Side-chain swaps in a nanobody against a Polynucleobacter divalent cation tolerance protein

The starting design is a 113-residue nanobody (VHH) with no reliably predicted position on its target, a divalent cation tolerance protein from Polynucleobacter (possibly just one domain of it). All structures and binding effects here are model predictions, and experiments might show something different.

Target sequence: MQYEPIIVQFSAPSTEVAESIGTHLLHEKMIACVHISSPVKSIYHWEGEVEQSTECIVQAKTFSIFWAPIEAKILELHPYSVPEILALPIRDISHYYYVWMIQEIIEKGNN

Starting nanobody: QVQLQESGGGLVQAGGSLRLSCAASGNSISDLVMGWYRQAPGKEREFVAAITSDGTTVYADSVKGRFTISRDNAKNTVYLQMNSLKPEDTAVYYCASISPDYWGQGTQVTVSS

Numbering runs sequentially along each chain and follows no antibody scheme. Each step is compared with the template, meaning the best design so far. Swaps are always in the nanobody, and target residues are identified as such.

1. Ile98Glu puts a negative charge in place of a branched hydrocarbon in CDR3. With the template unplaced, the isoleucine has no known partner. The variant is a poorer predicted binder and has no dependable pose either, so the swap is dropped.

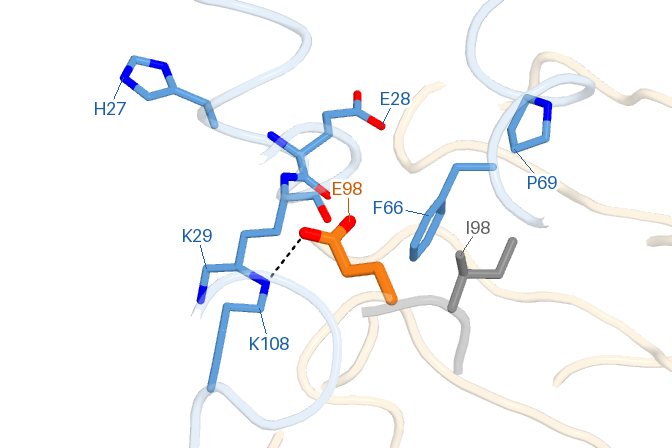
Ile98Glu near target His27, Glu28, Lys29, Phe66, Pro69 and Lys108, with the old side chain gray, the new one orange and the target's residues blue, as in all the close-ups. Dashes in these pictures mark polar contacts in a single prediction; the text follows the consensus of the predictions, so the two can differ.

2. Thr52Arg exchanges a small CDR2 hydroxyl residue, with no assignable contacts, for a long cation. Predicted affinity falls. The nanobody still has no settled position, and the template stays as it is.

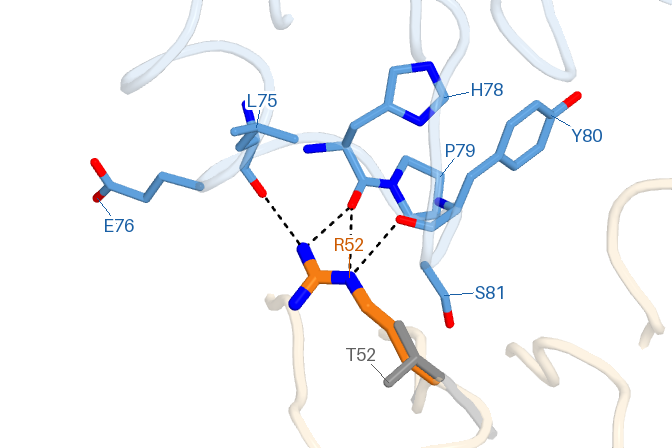
Thr52Arg near target Leu75, Glu76, His78, Pro79, Tyr80 and Ser81, with the old binder laid onto the new pose.

3. Thr52Glu tries the opposite charge at the same threonine. This is predicted to weaken binding, and the pose remains uncertain. Since both charges lose, the trouble may be length or the loss of threonine's branching, though no contacts confirm that.

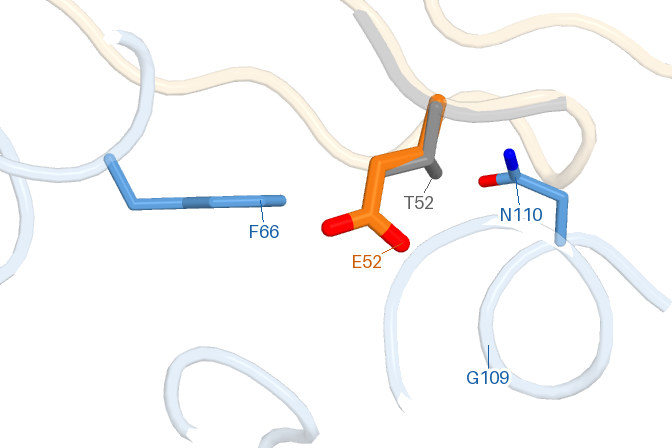
Thr52Glu near target Phe66, Gly109 and Asn110, with the old binder laid onto the new pose.

4. Asp54Glu lengthens a CDR2 acid, while Tyr102Glu replaces an aromatic ring at the end of CDR3 with another acid. Neither old residue has an established partner. The pair makes a poorer predicted binder, still unplaced, and the loss can't be assigned to either swap.

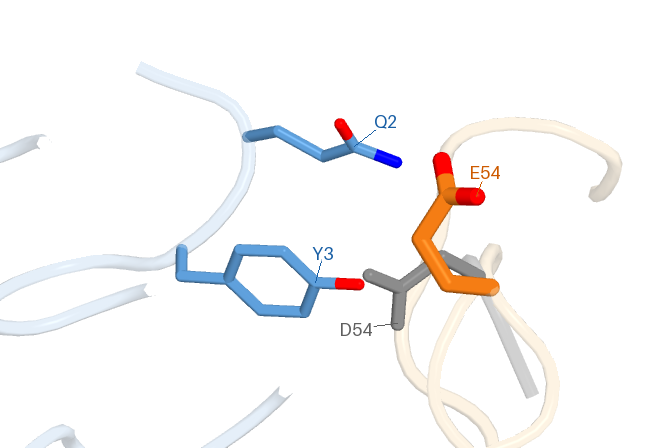
Asp54Glu near target Gln2 and Tyr3, with the old binder laid onto the new pose.

5. Ser99Ile trades a small polar CDR3 residue, whose contacts are unknown, for a larger, greasy one. Predicted affinity drops. The added hydrophobic surface brings no convincing pose, and the serine stays.

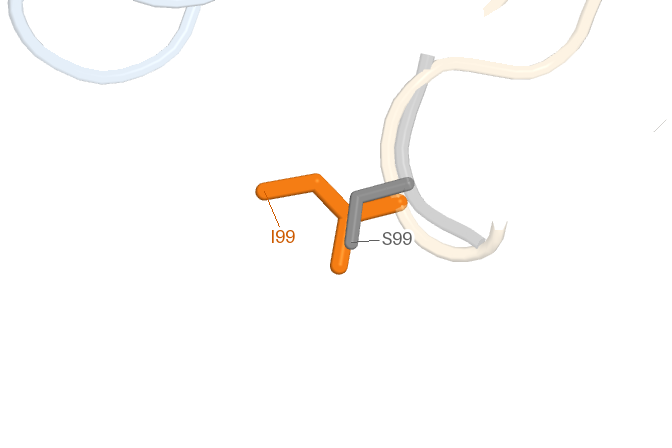
Ser99Ile, with the old binder laid onto the new pose and no target residue close enough to draw.

6. Ser99Gln keeps that position polar but reaches farther with an amide. The result is a poorer predicted binder. Its placement is too uncertain to suggest a reason.

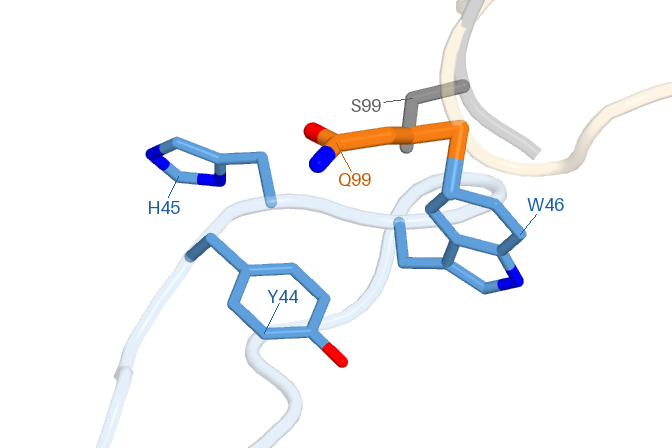
Ser99Gln near target Tyr44, His45 and Trp46, with the old binder laid onto the new pose.

7. Ser99Gly and Pro100Ile remove a hydroxyl and a rigid ring from neighboring CDR3 positions, both without defined contacts. Together they are predicted to weaken binding, and no reliable pose emerges. Both swaps would be expected to loosen the loop, which may contribute.

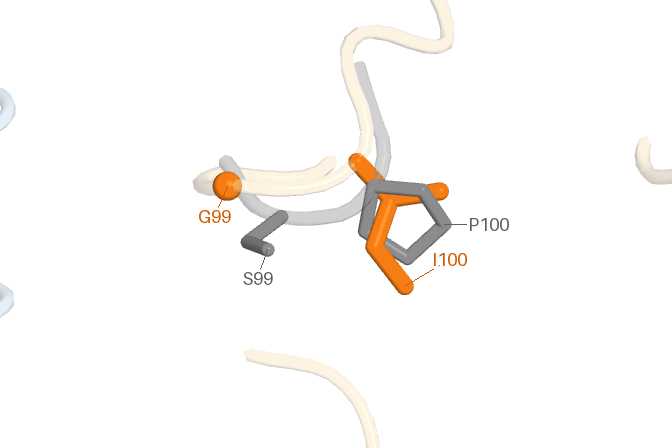
Ser99Gly and Pro100Ile, with the old binder laid onto the new pose and no target residue close enough to draw.

8. Ser99Asn offers a shorter amide in place of the same serine. Predicted affinity falls, with the docking still unresolved. Serine has now outperformed a hydrophobic residue and two amides, all larger than itself.

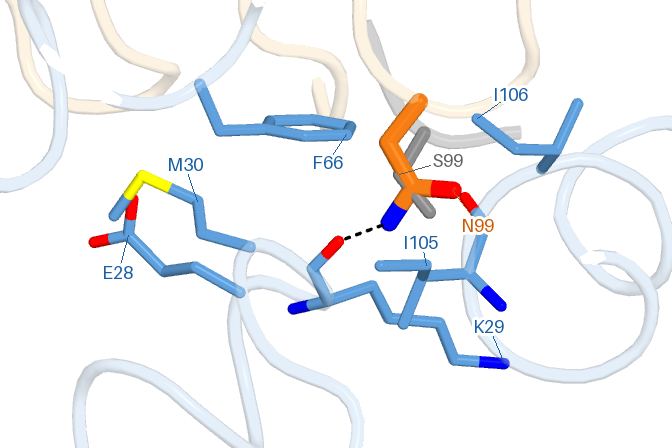
Ser99Asn near target Glu28, Lys29, Met30, Phe66, Ile105 and Ile106.

9. Thr56Ser removes a methyl group in CDR2, and Pro100Tyr puts a large aromatic in CDR3. What the old residues touch is unknown. This combination is a poorer predicted binder, with no trustworthy contacts to say which swap matters, and neither is kept.

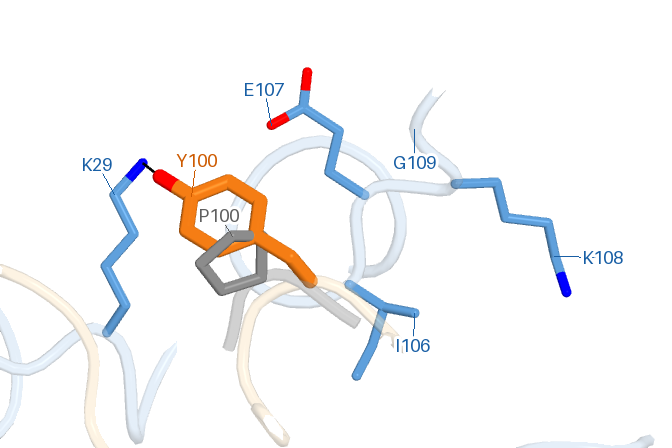
Pro100Tyr near target Lys29, Ile106, Glu107, Lys108 and Gly109.

10. Ile98Arg adds a positive charge to CDR3, and Tyr102Phe strips the hydroxyl from a ring in the same loop. Again there are no starting contacts to go on. The swaps are predicted to weaken binding and leave the pose undecided, so the template remains the starting design.

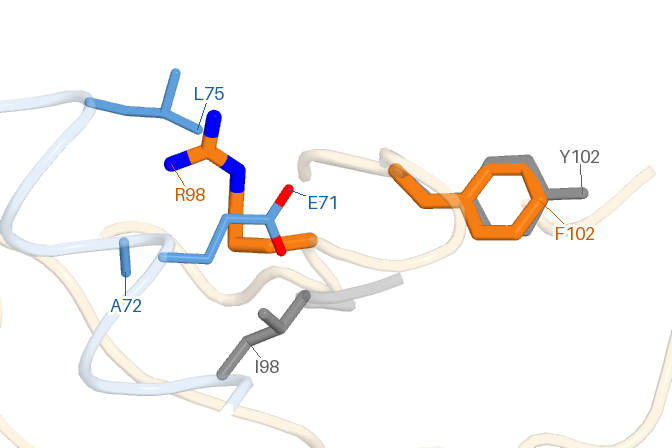
Ile98Arg and Tyr102Phe near target Glu71, Ala72 and Leu75, with the old binder laid onto the new pose.

11. Val33Tyr replaces a compact CDR1 side chain, with no identified partner, by a bulky phenol. Predicted affinity goes down. No firm pose appears to explain why, and the valine is retained.

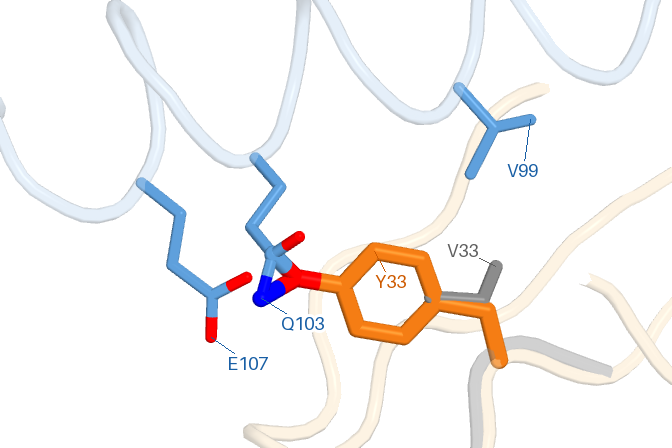
Val33Tyr near target Val99, Gln103 and Glu107, with the old binder laid onto the new pose.

12. Val58Ser makes a branched hydrophobic residue at the end of CDR2 smaller and polar. The valine has no assignable contacts. Predicted affinity rises sharply, and this variant becomes the template. The nanobody now has a well-defined pose, with Ser58 resting against the target's helical Ala68. One small contact hardly explains so large a gain. A plausible reading is that serine lets this face of the nanobody approach the helix more closely than valine does.

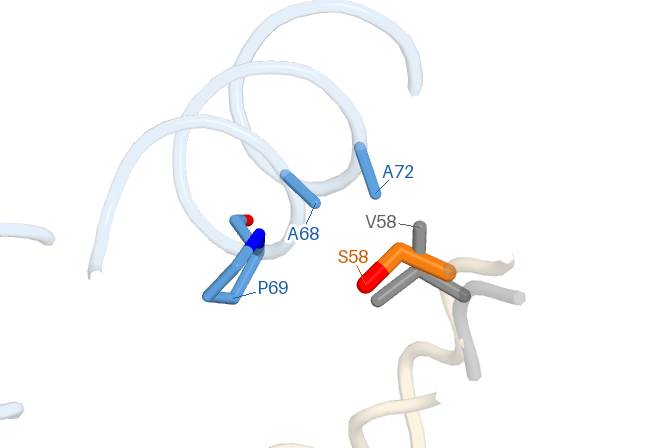
Val58Ser near target Ala68, Pro69 and Ala72.

13. Ser99Thr adds a methyl group while keeping the hydroxyl. In the new template, Ser99 hydrogen-bonds to the backbone of target Lys29 and Ile105 and lies against target Phe66. The variant is a much poorer predicted binder and is discarded. The defined pose is lost altogether. The likely reason is that the serine sits in a tight spot between two stretches of target backbone, where even a methyl group is hard to accommodate.

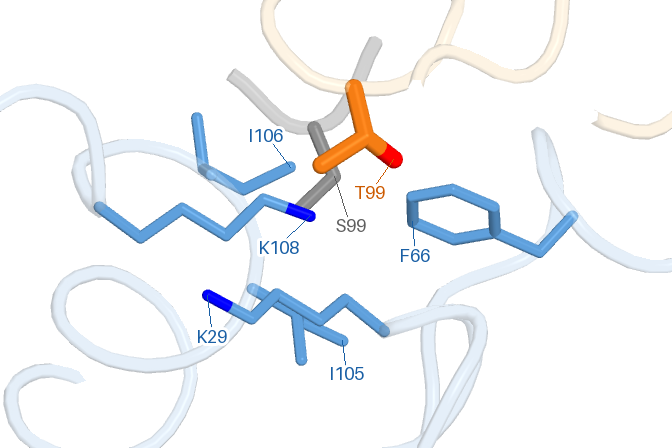
Ser99Thr near target Lys29, Phe66, Ile105, Ile106 and Lys108.

14. Asp54Glu, on its own this time, extends the CDR2 acid by one carbon. The aspartate forms a salt bridge with target Lys73 while sitting close to the like charge of target Glu28. The swap is predicted to weaken binding greatly, so it is dropped. The variant can no longer be placed reliably. With attraction and repulsion so close together, the acid's exact position may matter in this template, but there are no new contacts to check that against.

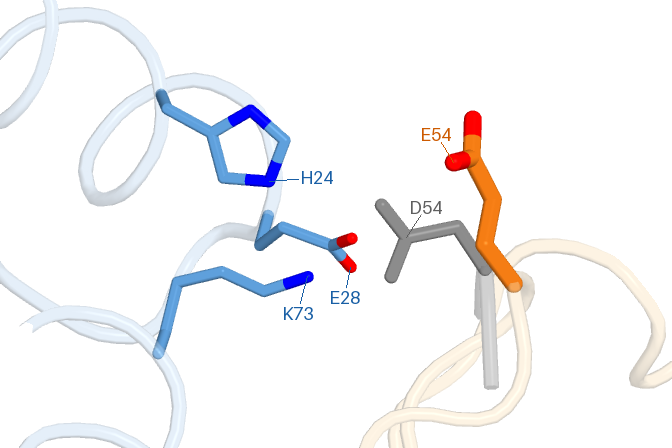
Asp54Glu near target His24, Glu28 and Lys73, with the variant laid onto the earlier design's pose.

15. Pro100Lys and Asp101Asn together make CDR3 more positive. Pro100 only grazes target Ile106, Lys108 and Gly109. Asp101 hydrogen-bonds to target Tyr3 and leans on target Ile106, with which it also shares a backbone-to-backbone hydrogen bond. Predicted affinity falls, and the template is unchanged. Lys100 gains a hydrogen bond to the backbone of target Lys108, and Asn101 keeps the Tyr3 bond. However, position 101 loses its contacts with Ile106, and Ser99 loses its bonds to Lys29 and Ile105. The loop seems to shift, giving up more than it gains, though either swap could be responsible.

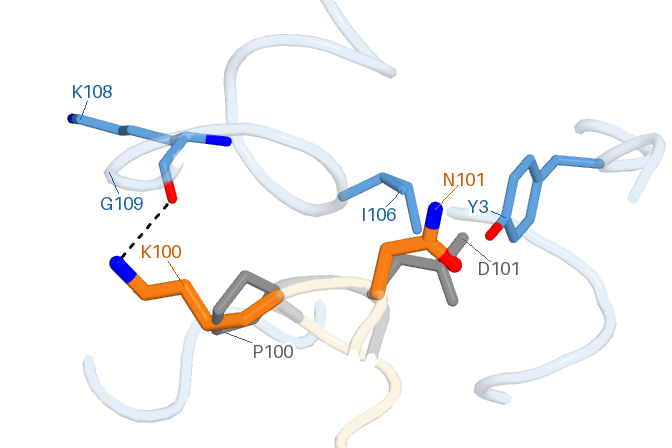
Asp101Asn and Pro100Lys near target Tyr3, Ile106, Lys108 and Gly109.

16. Pro100Asp puts an acid in place of that same lightly touching proline. This is a far poorer predicted binder and is not kept. Asp100 lies against target Asn110, the nanobody's Ser97 and Ser99 both hydrogen-bond to that asparagine, and Ser99 also meets target Ile106. Meanwhile Ser99 loses its bond to the backbone of target Lys29, framework Tyr37 comes off target Ile65, and CDR2's Thr52 comes off target Lys73. Proline probably matters for the loop shape it enforces, which would fit every variant lacking it having lost.

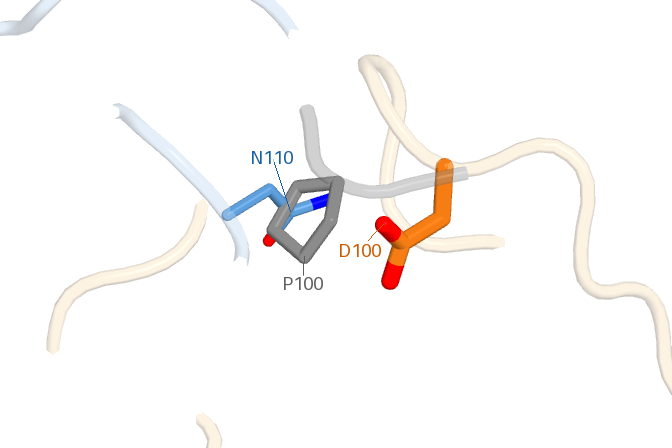
Pro100Asp near target Asn110, with the old binder laid onto the new pose.

17. Ser99Gln is tried again, now with the serine bonded to the backbone of target Lys29 and Ile105 and tucked against target Phe66. Predicted affinity drops steeply, and the serine stays. The pose becomes unreliable, as it does with threonine. Glutamine can form hydrogen bonds, but it is probably too long to make them from this position.

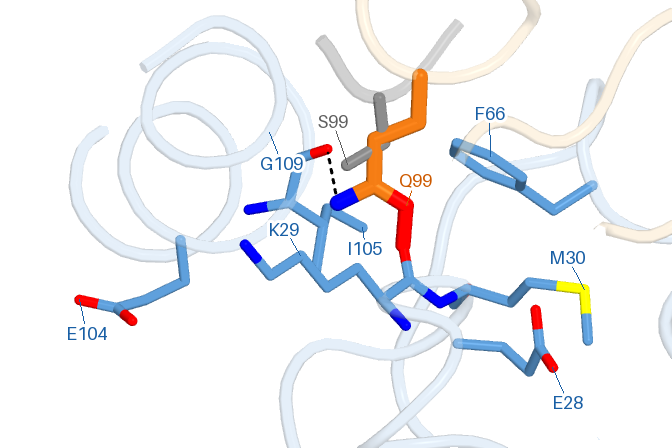
Ser99Gln near target Glu28, Lys29, Met30, Phe66, Glu104, Ile105 and Gly109.

18. Ile98Leu moves the branch point of a hydrophobic CDR3 side chain without changing its size. The isoleucine nestles against target Ile65 and Phe66. The swap is predicted to strengthen binding, and it goes into the template. Leu98 retains the contact with Phe66 but not Ile65, and the nanobody's Tyr37 also stops packing against Ile65. The contacts therefore don't explain the gain. Leucine may simply fit with less strain while preserving the nonpolar character that the charged residues of steps 1 and 10 remove.

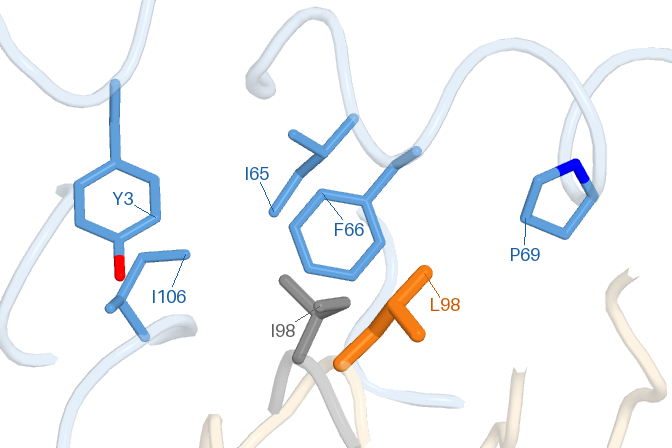
Ile98Leu near target Tyr3, Ile65, Phe66, Pro69 and Ile106.

19. Asp54Glu is combined with Asp101Gly, which removes a CDR3 side chain entirely. Asp54 still pairs with target Lys73 near target Glu28, while Asp101 has its hydrogen bond to target Tyr3 and its backbone bond to target Ile106. The double variant is a better predicted binder, and both swaps are kept. Glu54 holds the salt bridge, remains near Glu28 and adds a hydrogen bond to target His24. Gly101 gives up Tyr3 but preserves the Ile106 bond. Elsewhere, the backbones of the nanobody's Asp31 and Ser99 bond to target Asn110, Leu98 reaches target Ile65, and Thr52 loses contact with target Met30. Glycine may let CDR3 settle in a way that also suits the longer acid. Neither swap can take the credit alone, especially as Asp54Glu loses badly in step 14, before Leu98 and Gly101 are present.

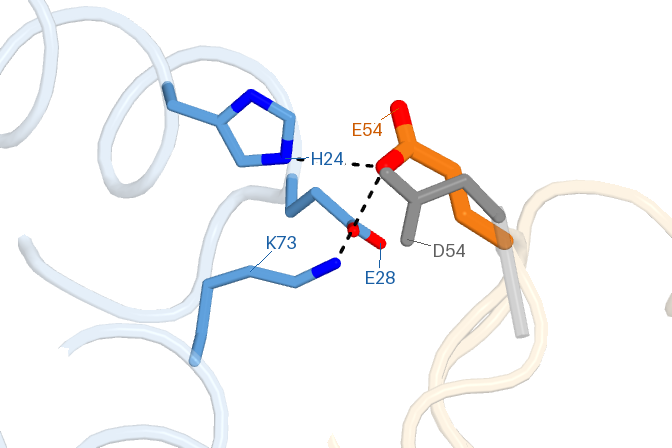
Asp54Glu near target His24, Glu28 and Lys73.

The best design overall is the one from step 19, carrying Asp54Glu, Val58Ser, Ile98Leu and Asp101Gly. It is a far better predicted binder than the start, and its interface is modelled with confidence.

Final nanobody: QVQLQESGGGLVQAGGSLRLSCAASGNSISDLVMGWYRQAPGKEREFVAAITSEGTTSYADSVKGRFTISRDNAKNTVYLQMNSLKPEDTAVYYCASLSPGYWGQGTQVTVSS

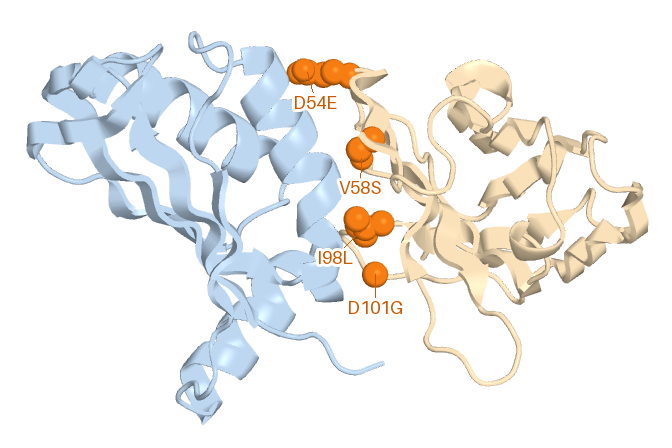
The whole final complex, with the target pale blue, the nanobody pale orange and the side chains that differ from the start shown as orange spheres.

So what does this target want? The predictions favor a close fit over its helical Ile65, Phe66, Ala68 and Pro69. On the nanobody, that means a small serine at 58 against Ala68 and a nonpolar side chain at 98, with leucine the best tried, against Ile65 and Phe66. Val33 and Ala50 cover target Pro69, and the framework helps too: Phe47 meets target Ala68, Tyr37 bonds to the backbone of target Ile65, and Arg45 and Trp103 lie against target Met1. Of these supporting positions, only 33 has been varied.

In CDR3, the predictions favor serine at 99 to bond with the backbone of target Lys29 and Ile105, followed by proline at 100. Position 101 seems to count mainly for its backbone bond to target Ile106, and glycine serves there in the final combination. CDR2 supplies a polar edge: Ser53 bonds to target Glu28, Thr56 to target Lys73 and Glu76, and an acid at 54 pairs with target Lys73. Glutamate at 54 is favored only alongside Leu98 and Gly101.

The predictions argue against anything larger than serine at 99, replacing Pro100 or returning to valine at 58. More tentatively, since those variants have no reliable pose, they also disfavor charge at 52 or 98 and a bulky ring at 33. A new hydrogen bond appears to be a poor trade if it pulls Ser99 off the target's backbone.